Interviewer: What is the target, and where does the binder sit?

Designer: It is an HPt domain-containing protein from Anaerovibrio. Our nanobody is modelled against a mostly helical site that includes a short loop. All structures and outcomes here come from computation, not experiment.

Interviewer: The target sequence is: MSTLTDSLKSMGCGIDEAMARFLNNEAFYEKCFKKFLDDTVFEGLGAALSTQSVEDGFSMAHNLKGVSANLGITPMYEIVAALTEELRAGSMPADAMDRYQEILKMRDDLKRLV

The starting nanobody is: ELQLVESGGGLVQAGGSLTVSCAASGSGFSLYAVGWSRQAPGKERELVAEIDEDGDIYYADTVKGRFTISRDNAKNTLYLQMNSLKPEDTAMYYCAAIGNPLDPDYTEPYWGQGTQVTVSG

A model of the two together, with the target as the first chain:
């Protein structure tokens, strides 16, 4: 099948469940996957975290979390979900920027698959 | 919320043609990727054709060159023109709509109830 979906499975992504949400249309999935990785939400999260804005950070992290789940990108979902809950509680984690850099590294790694 | 109702199914002889339609009610039809899946008795549902919100089209290899998908956003209607029909095309045909997967609140596709197409040979 698609080399993208095979690669994502090898990374531990929930691709079978995600593909059902896309009617098993791999081309449409890949189109949405590419659009996600170019979304400005990634830079928006970074800006919110570097200015210590818990409210804006929560909004951006919540967006990233939901879309990561929709696309079945499990390793990214796990990091962003944890960050989302800490921000929801009103707390800026001391290691927020370290986690952000990990998210960006994952995005860059994922971009190489397409 | 989007509701989908298929119509136009029926009995047709092999080699014949038939058009099925899907009427959408609710808001935002033009923002959905929409398509047709089919299920023959004892088989799994399979994607037949899909047209997304940008107009990009997918066809299954088994129908390429015989089926044409189109949409009319002004009428909130999806069409599937089926030509050169074969007994193997006999199935219940379902309309489906996929919300925006880049919306964090997206969860599941919307499905119609289906319309039966029977090709006798």
């Amino acid at each position: 099948m698609s080399t993208l979906t095979d690669s994502l499975k090898s990374m531990g992504c929930g691709i079978d469940e995600a593909m059902a949400r896309f009617l098993n249309n791999e081309a449409f999935y890949e189109k949405c996957f590419k659009k996600f990785l170019d979304d400005t939400v990634f830079e928006g999260l970074g800006a919110a975290l570097s200015t210590q804005s818990v409210e804006d950070g929560f909004s951006m992290a919540h967006n990233l979390k939901g879309v990561s789940a929709n696309l079945g990108i499990t390793p990214m979902y796990e990091i962003v979900a944890a960050l989302t809950e800490e921000l929801r509680a009103g707390s800026m984690p001391a290691d927020a920027m370290d986690r952000y850099q990990e998210i960006l590294k994952m995005r860059d790694d994922l971009k190489r698959l397409v | 919320e989007l509701q989908l109702v298929e119509s136009g199914g029926g009995l047709v002889q092999a080699g014949g043609s038939l058009t099925v339609s899907c009427a959408a009610s609710g808001s935002g039809f033009s923002l959905y990727a929409v398509g047709w899946s089919r299920q023959a008795p004892g088989k799994e549902r399979e994607l037949v054709a899909e047209i997304d919100e940008d107009g990009d089209i997918y066809y299954a290899d088994t129908v390429k060159g015989r089926f044409t998908i189109s949409r009319d956003n002004a009428k909130n209607t999806l069409y599937l023109q089926m030509n050169s029909l074969k007994p193997e095309d006999t199935a219940m045909y379902y309309c489906a709509a996929i919300g925006n997967p880049l919306d964090p609140d997206y969860t599941e596709p919307y499905w119609g109830q289906g319309t039966q197409v029977t090709v006798s040979g």

Numbering runs sequentially along each chain, not by an antibody scheme. Is binding gained or reduced with Y58H, Y106R and T107I?

Designer: Gained, in the prediction, so this becomes the parent sequence. In CDR3, T107 only grazes target R21, whereas I107 packs against R21, F22 and N70 and makes a backbone hydrogen bond to N70. R106 loses the tyrosine's contacts and puts a like charge near target R21, while H58 in CDR2 still meets target N25. Isoleucine's packing may explain the gain, but the mutations come together.

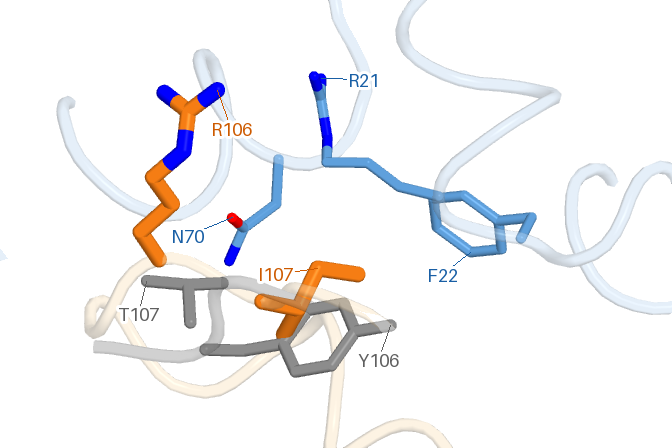
T107I and Y106R near target R21, F22 and N70, with old side chains gray, new ones orange and target residues blue. Each close-up shows one of several predicted models, with close polar atoms joined by dashes; the text goes by what most predictions agree on, which may be fewer bonds.

Interviewer: Is this binder improved by D56W, H58Q and A96L?

Designer: It appears not; predicted binding worsens greatly. In the parent sequence, D56 forms a salt bridge with target K31, H58 meets target N25 and A96 touches target L23. The variant cannot be placed reliably, so the cause is unclear.

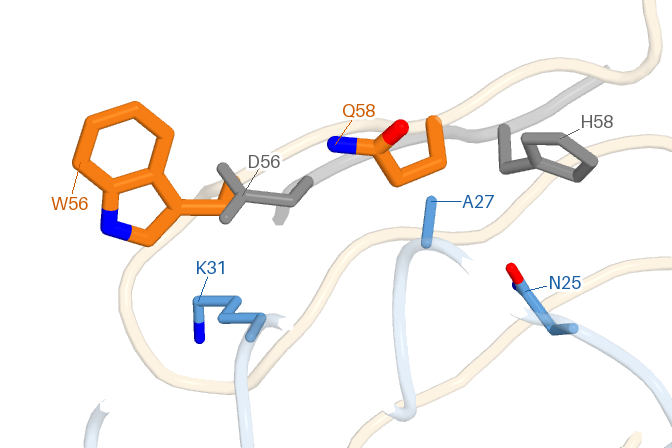
D56W and H58Q near target N25, A27 and K31.

Interviewer: Does the H58T, L102R and R106L variant hold on more tightly?

Designer: Seemingly not; its modelled grip loosens. T58 adds a hydrogen bond to target N25, and L106 replaces a like-charge pairing with packing. However, CDR3's L102 lies against target C32, K35 and F36, and arginine keeps only K35, whose positive charge may repel it.

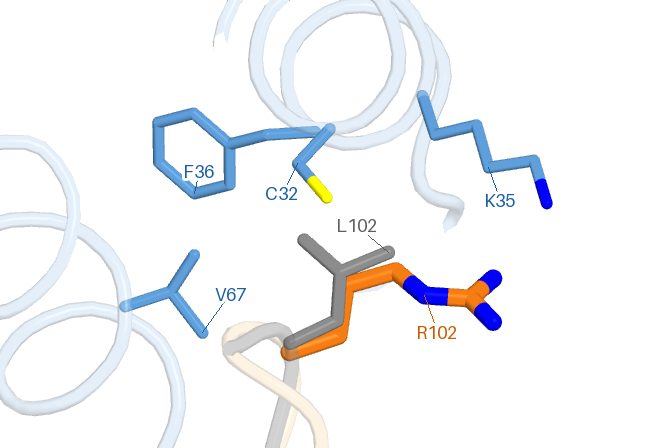
L102R near target C32, K35 and F36.

Interviewer: Could I98D give a tighter hold?

Designer: No, a far looser one is predicted, with no dependable pose. I98 in CDR3 rests on target F22, L23 and F28, a hydrophobic patch where burying a charge is probably costly.

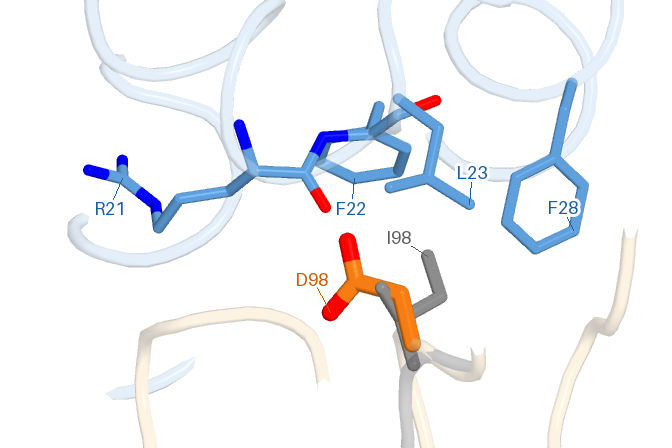
I98D laid onto the earlier design's pose, near target F22, L23 and F28.

Interviewer: Does D103L undermine what the parent sequence does well?

Designer: No, it is predicted to build on it, and it is carried forward. This CDR3 position keeps its backbone hydrogen bond to target N70, and neighbouring P104 gains contact with target H62. Leucine adds no packing of its own, so the contacts leave the gain largely unexplained.

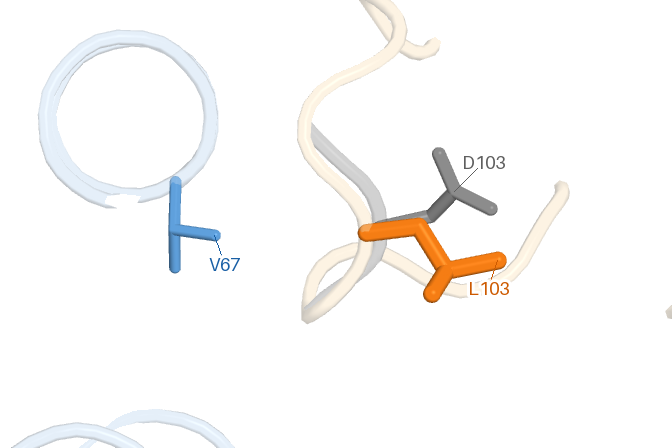
D103L near target V67.

Interviewer: Is binding gained or reduced with L102W?

Designer: Sharply reduced, by prediction. Tryptophan keeps leucine's contacts, reaches target V67 and hydrogen bonds to target D39. But binder P101 leaves target F28, and L103 loses its bond to target N70, suggesting that the bulky ring displaces the loop.

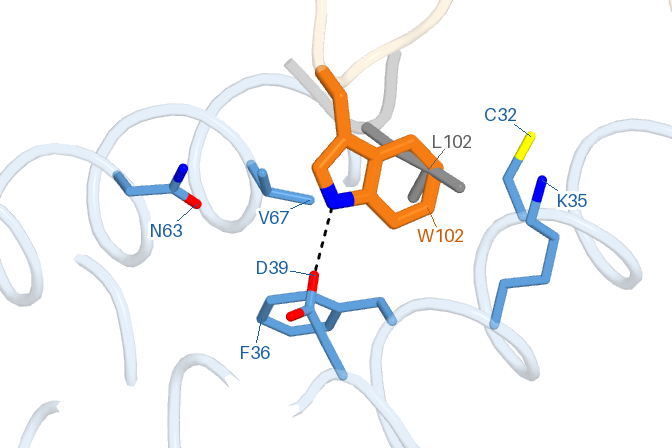
L102W near target C32, K35, F36, D39 and V67.

Interviewer: Is the binder improved by H58Q, I98W and R106T?

Designer: It appears not; computed binding is far worse. W98 gains a hydrogen bond to the backbone of target R21 but loses F22. Q58 moves from target N25 to K31, and T106 finds no steady partner. Binder E50 also leaves N25, so the interface seems to shift, though no single mutation can be blamed.

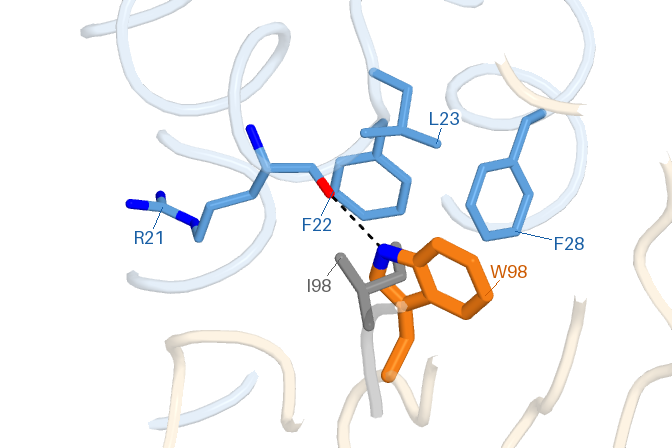
I98W near target R21, F22, L23 and F28.

Interviewer: Does the D105A variant hold on more tightly?

Designer: Seemingly not; its predicted grip stays similar, and D105 stays. This CDR3 residue bonds to target N70 through its backbone, which alanine can do too.

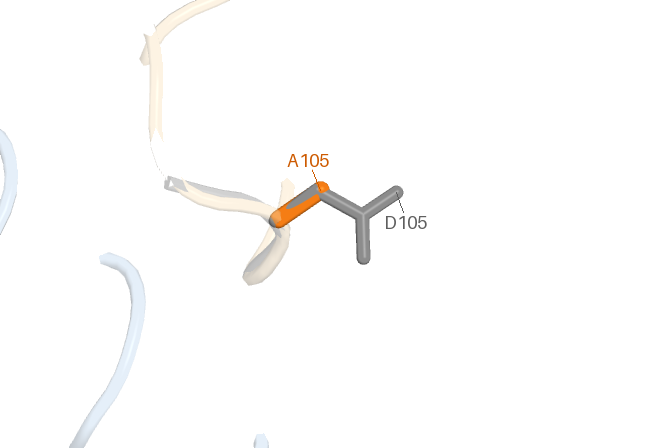
D105A, with no target residue close enough to draw.

Interviewer: Could D52F, D105H and I107S give a tighter hold?

Designer: No, a much looser hold is expected. F52 in CDR2 still touches target F28 but gives up the salt bridge to K31. S107 loses isoleucine's packing and its bond to target N70, while H105 keeps its own backbone bond. Either loss could matter.

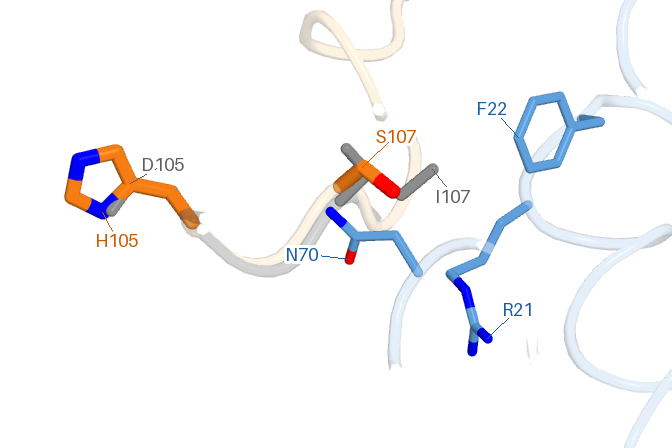
I107S and D105H near target R21, F22 and N70.

Interviewer: Does I98V undermine the parent sequence?

Designer: No, it keeps pace in the prediction, though it is not adopted. Valine retains target L23 while losing F22 and F28, so a smaller hydrophobic side chain apparently suffices.

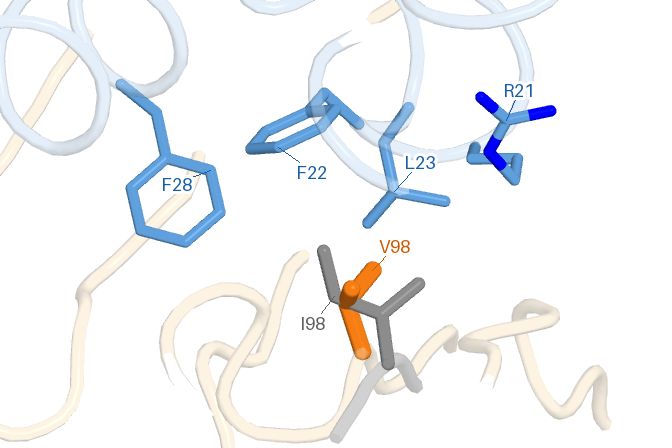
I98V near target F22, L23 and F28.

Interviewer: Is binding gained or reduced with E53M?

Designer: Gained, as modelled, and M53 joins the parent sequence. Glutamate at this CDR2 position hardly reaches target F28, whereas methionine packs against it. A flexible, nonpolar side chain probably suits that aromatic ring better than a charge does.

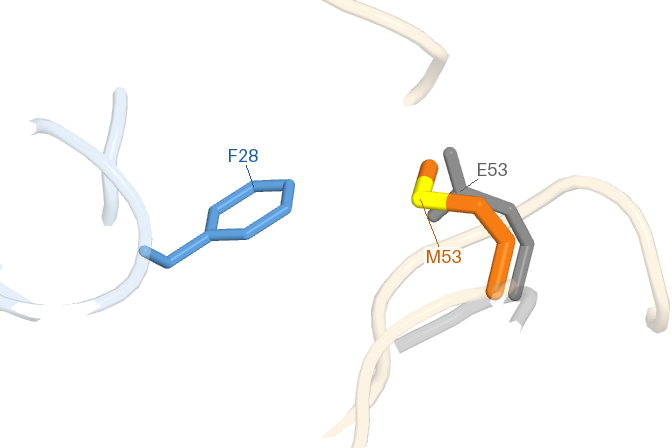
E53M near target F28.

Interviewer: Is the binder improved by I107D?

Designer: It appears not; predicted binding worsens. Aspartate might seem a partner for target R21, yet it makes no lasting contact, and the packing against R21, F22 and N70 disappears. That supports a role for isoleucine's nonpolar bulk.

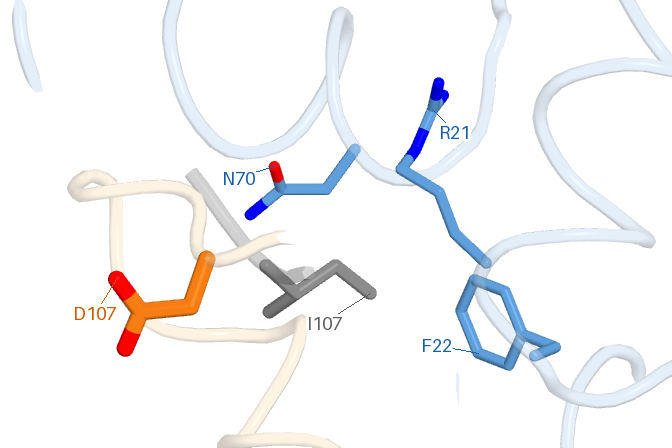
I107D near target R21, F22 and N70.

Interviewer: Does the E50F, L102I and P109E variant hold on more tightly?

Designer: Seemingly not; its computed grip loosens greatly. F50 in CDR2 trades a hydrogen bond with target N25 for packing against L23 and F28. In CDR3, I102 loses target F36, and E109 gives up proline's packing against target R21 and L23. Their separate effects are unknown.

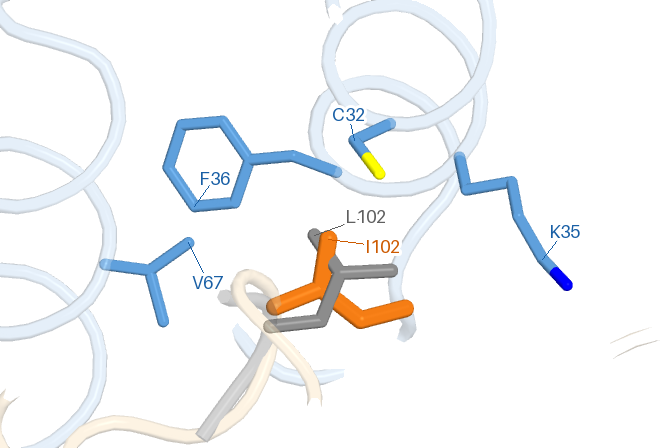
L102I near target C32, K35 and F36.

Interviewer: Could L102D give a tighter hold?

Designer: No, a far looser one is predicted. Aspartate still touches target C32 and K35, but loses F36 and forms no salt bridge with the lysine. This spot seems to need a nonpolar side chain despite the nearby charge.

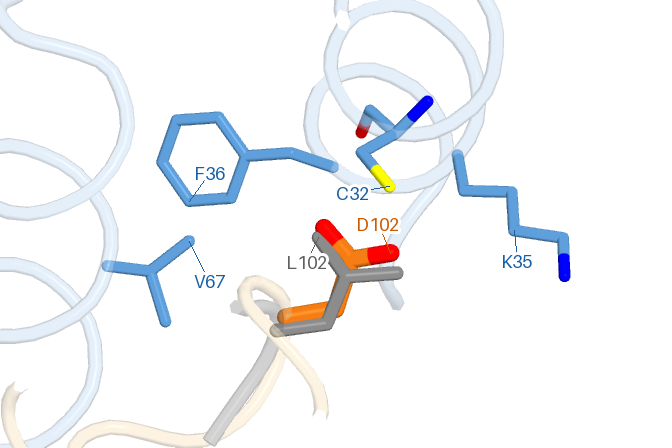
L102D near target C32, K35 and F36.

Interviewer: Does P101F undermine what the parent sequence does well?

Designer: Yes, severely, in the prediction. P101 in CDR3 nestles against target F22, F28 and C32, with a backbone hydrogen bond to N70. Phenylalanine reaches target K35 but loses F28 and that bond, while binder L102 loses C32 and K35. Proline's compact, rigid ring probably helps seat the loop.

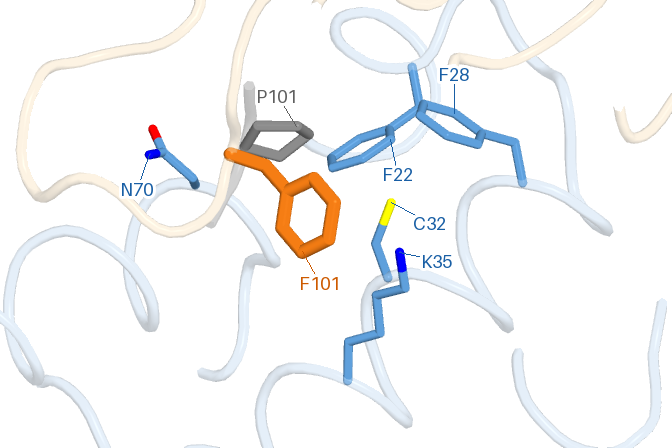
P101F near target F22, F28, C32, K35 and N70.

Interviewer: Is binding gained or reduced with P104H?

Designer: Greatly reduced, as computed. Histidine keeps this CDR3 proline's contact with target N63 and adds H62, so its contacts do not explain the drop. Proline may be supporting the loop's shape.

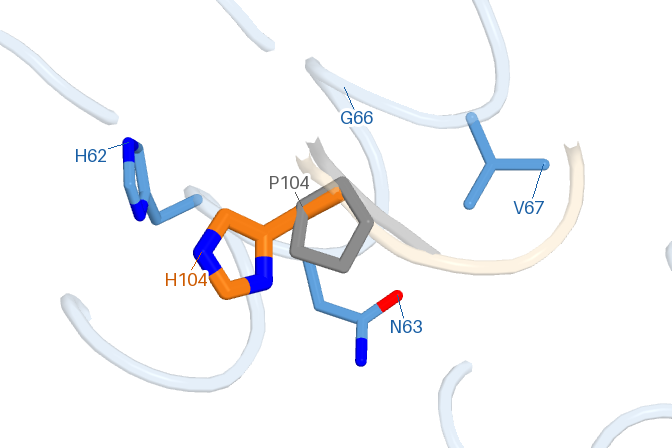
P104H near target H62 and N63.

Interviewer: Is the binder improved by D54N?

Designer: It appears not; modelled binding worsens. D54 in CDR2 forms salt bridges with target K31 and K35, while asparagine, similar in size but neutral, only brushes them. The charge is probably what counts.

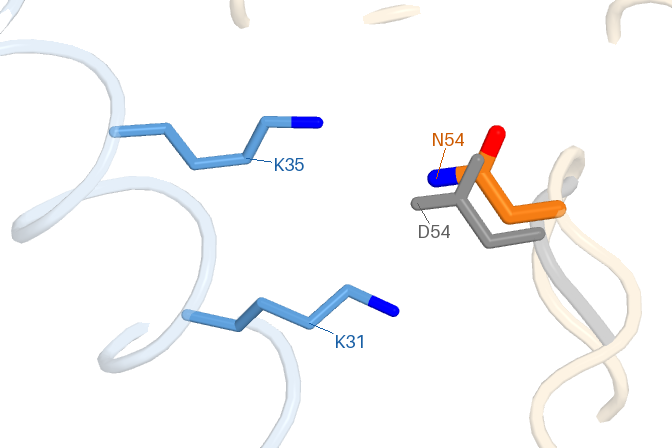
D54N near target K31 and K35.

Interviewer: Does the E50I, I98W and L102V variant hold on more tightly?

Designer: Seemingly not; its predicted grip is far weaker, and no reliable pose emerges. The mutations remove the side chain that hydrogen bonds to target N25 and resize two hydrophobic contact residues, so the cause cannot be singled out.

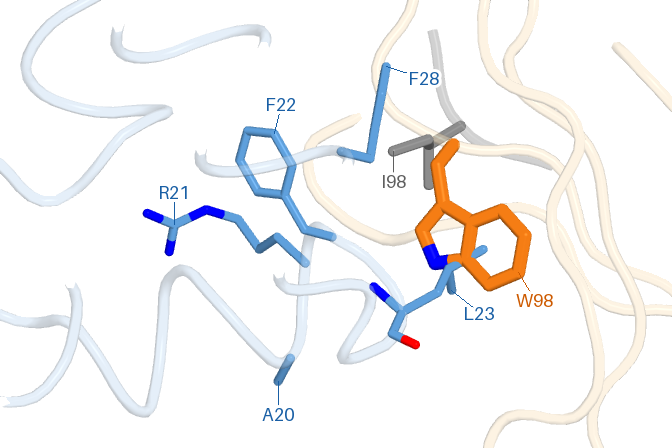
I98W laid onto the earlier design's pose, near target F22, L23 and F28.

Interviewer: Could L103R give a tighter hold?

Designer: No, the expected hold stays similar, and L103 remains. The backbone bond to target N70 persists. Since arginine does about as well as leucine, the earlier gain here may reflect removing aspartate.

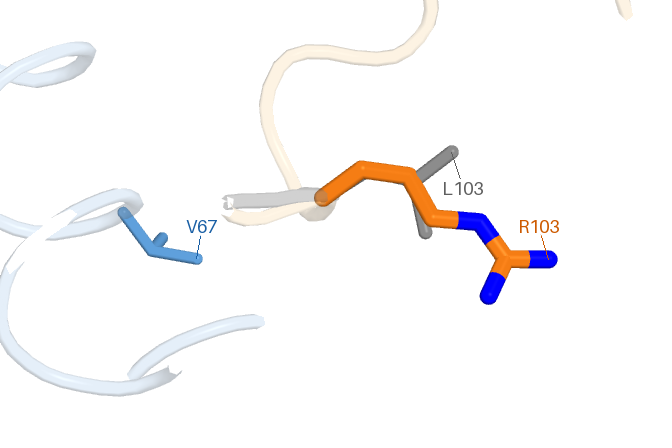
L103R near target V67.

Interviewer: Which design is best overall?

Designer: The one carrying E53M, Y58H, D103L, Y106R and T107I, which is predicted to bind far better than the start.

Its sequence is: ELQLVESGGGLVQAGGSLTVSCAASGSGFSLYAVGWSRQAPGKERELVAEIDMDGDIHYADTVKGRFTISRDNAKNTLYLQMNSLKPEDTAMYYCAAIGNPLLPDRIEPYWGQGTQVTVSG

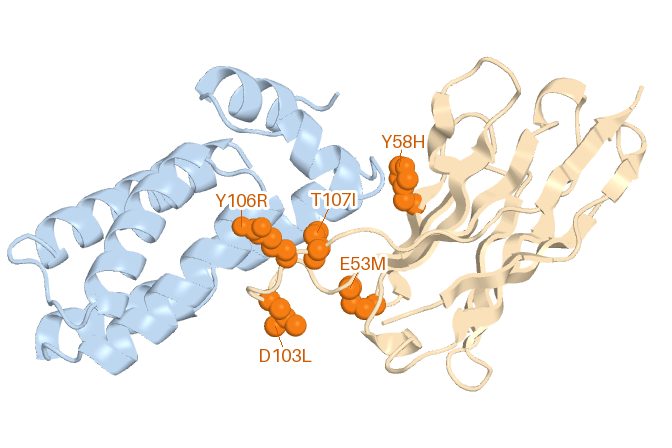
The final complex, with the target pale blue, the binder pale orange and side chains that differ from the start as orange spheres.

Interviewer: What does this target want from a binder?

Designer: The predictions favor a CDR3 with well-fitted nonpolar side chains: isoleucine or valine at 98 against target L23, leucine at 102 against target C32, K35 and F36, and isoleucine at 107 against target R21, F22 and N70. They favor keeping prolines at 101 and 104, while 103 and 105, which bond through the backbone, allow more variety.

In CDR2, they favor methionine at 53 against target F28 and an acid at 54 facing target K31 and K35. Binder E50, D52 and D56 also make polar contacts, though none is changed alone. They argue against aspartate at 98, 102 or 107, and against large rings at 101, 102 or 104, even when those rings add contacts.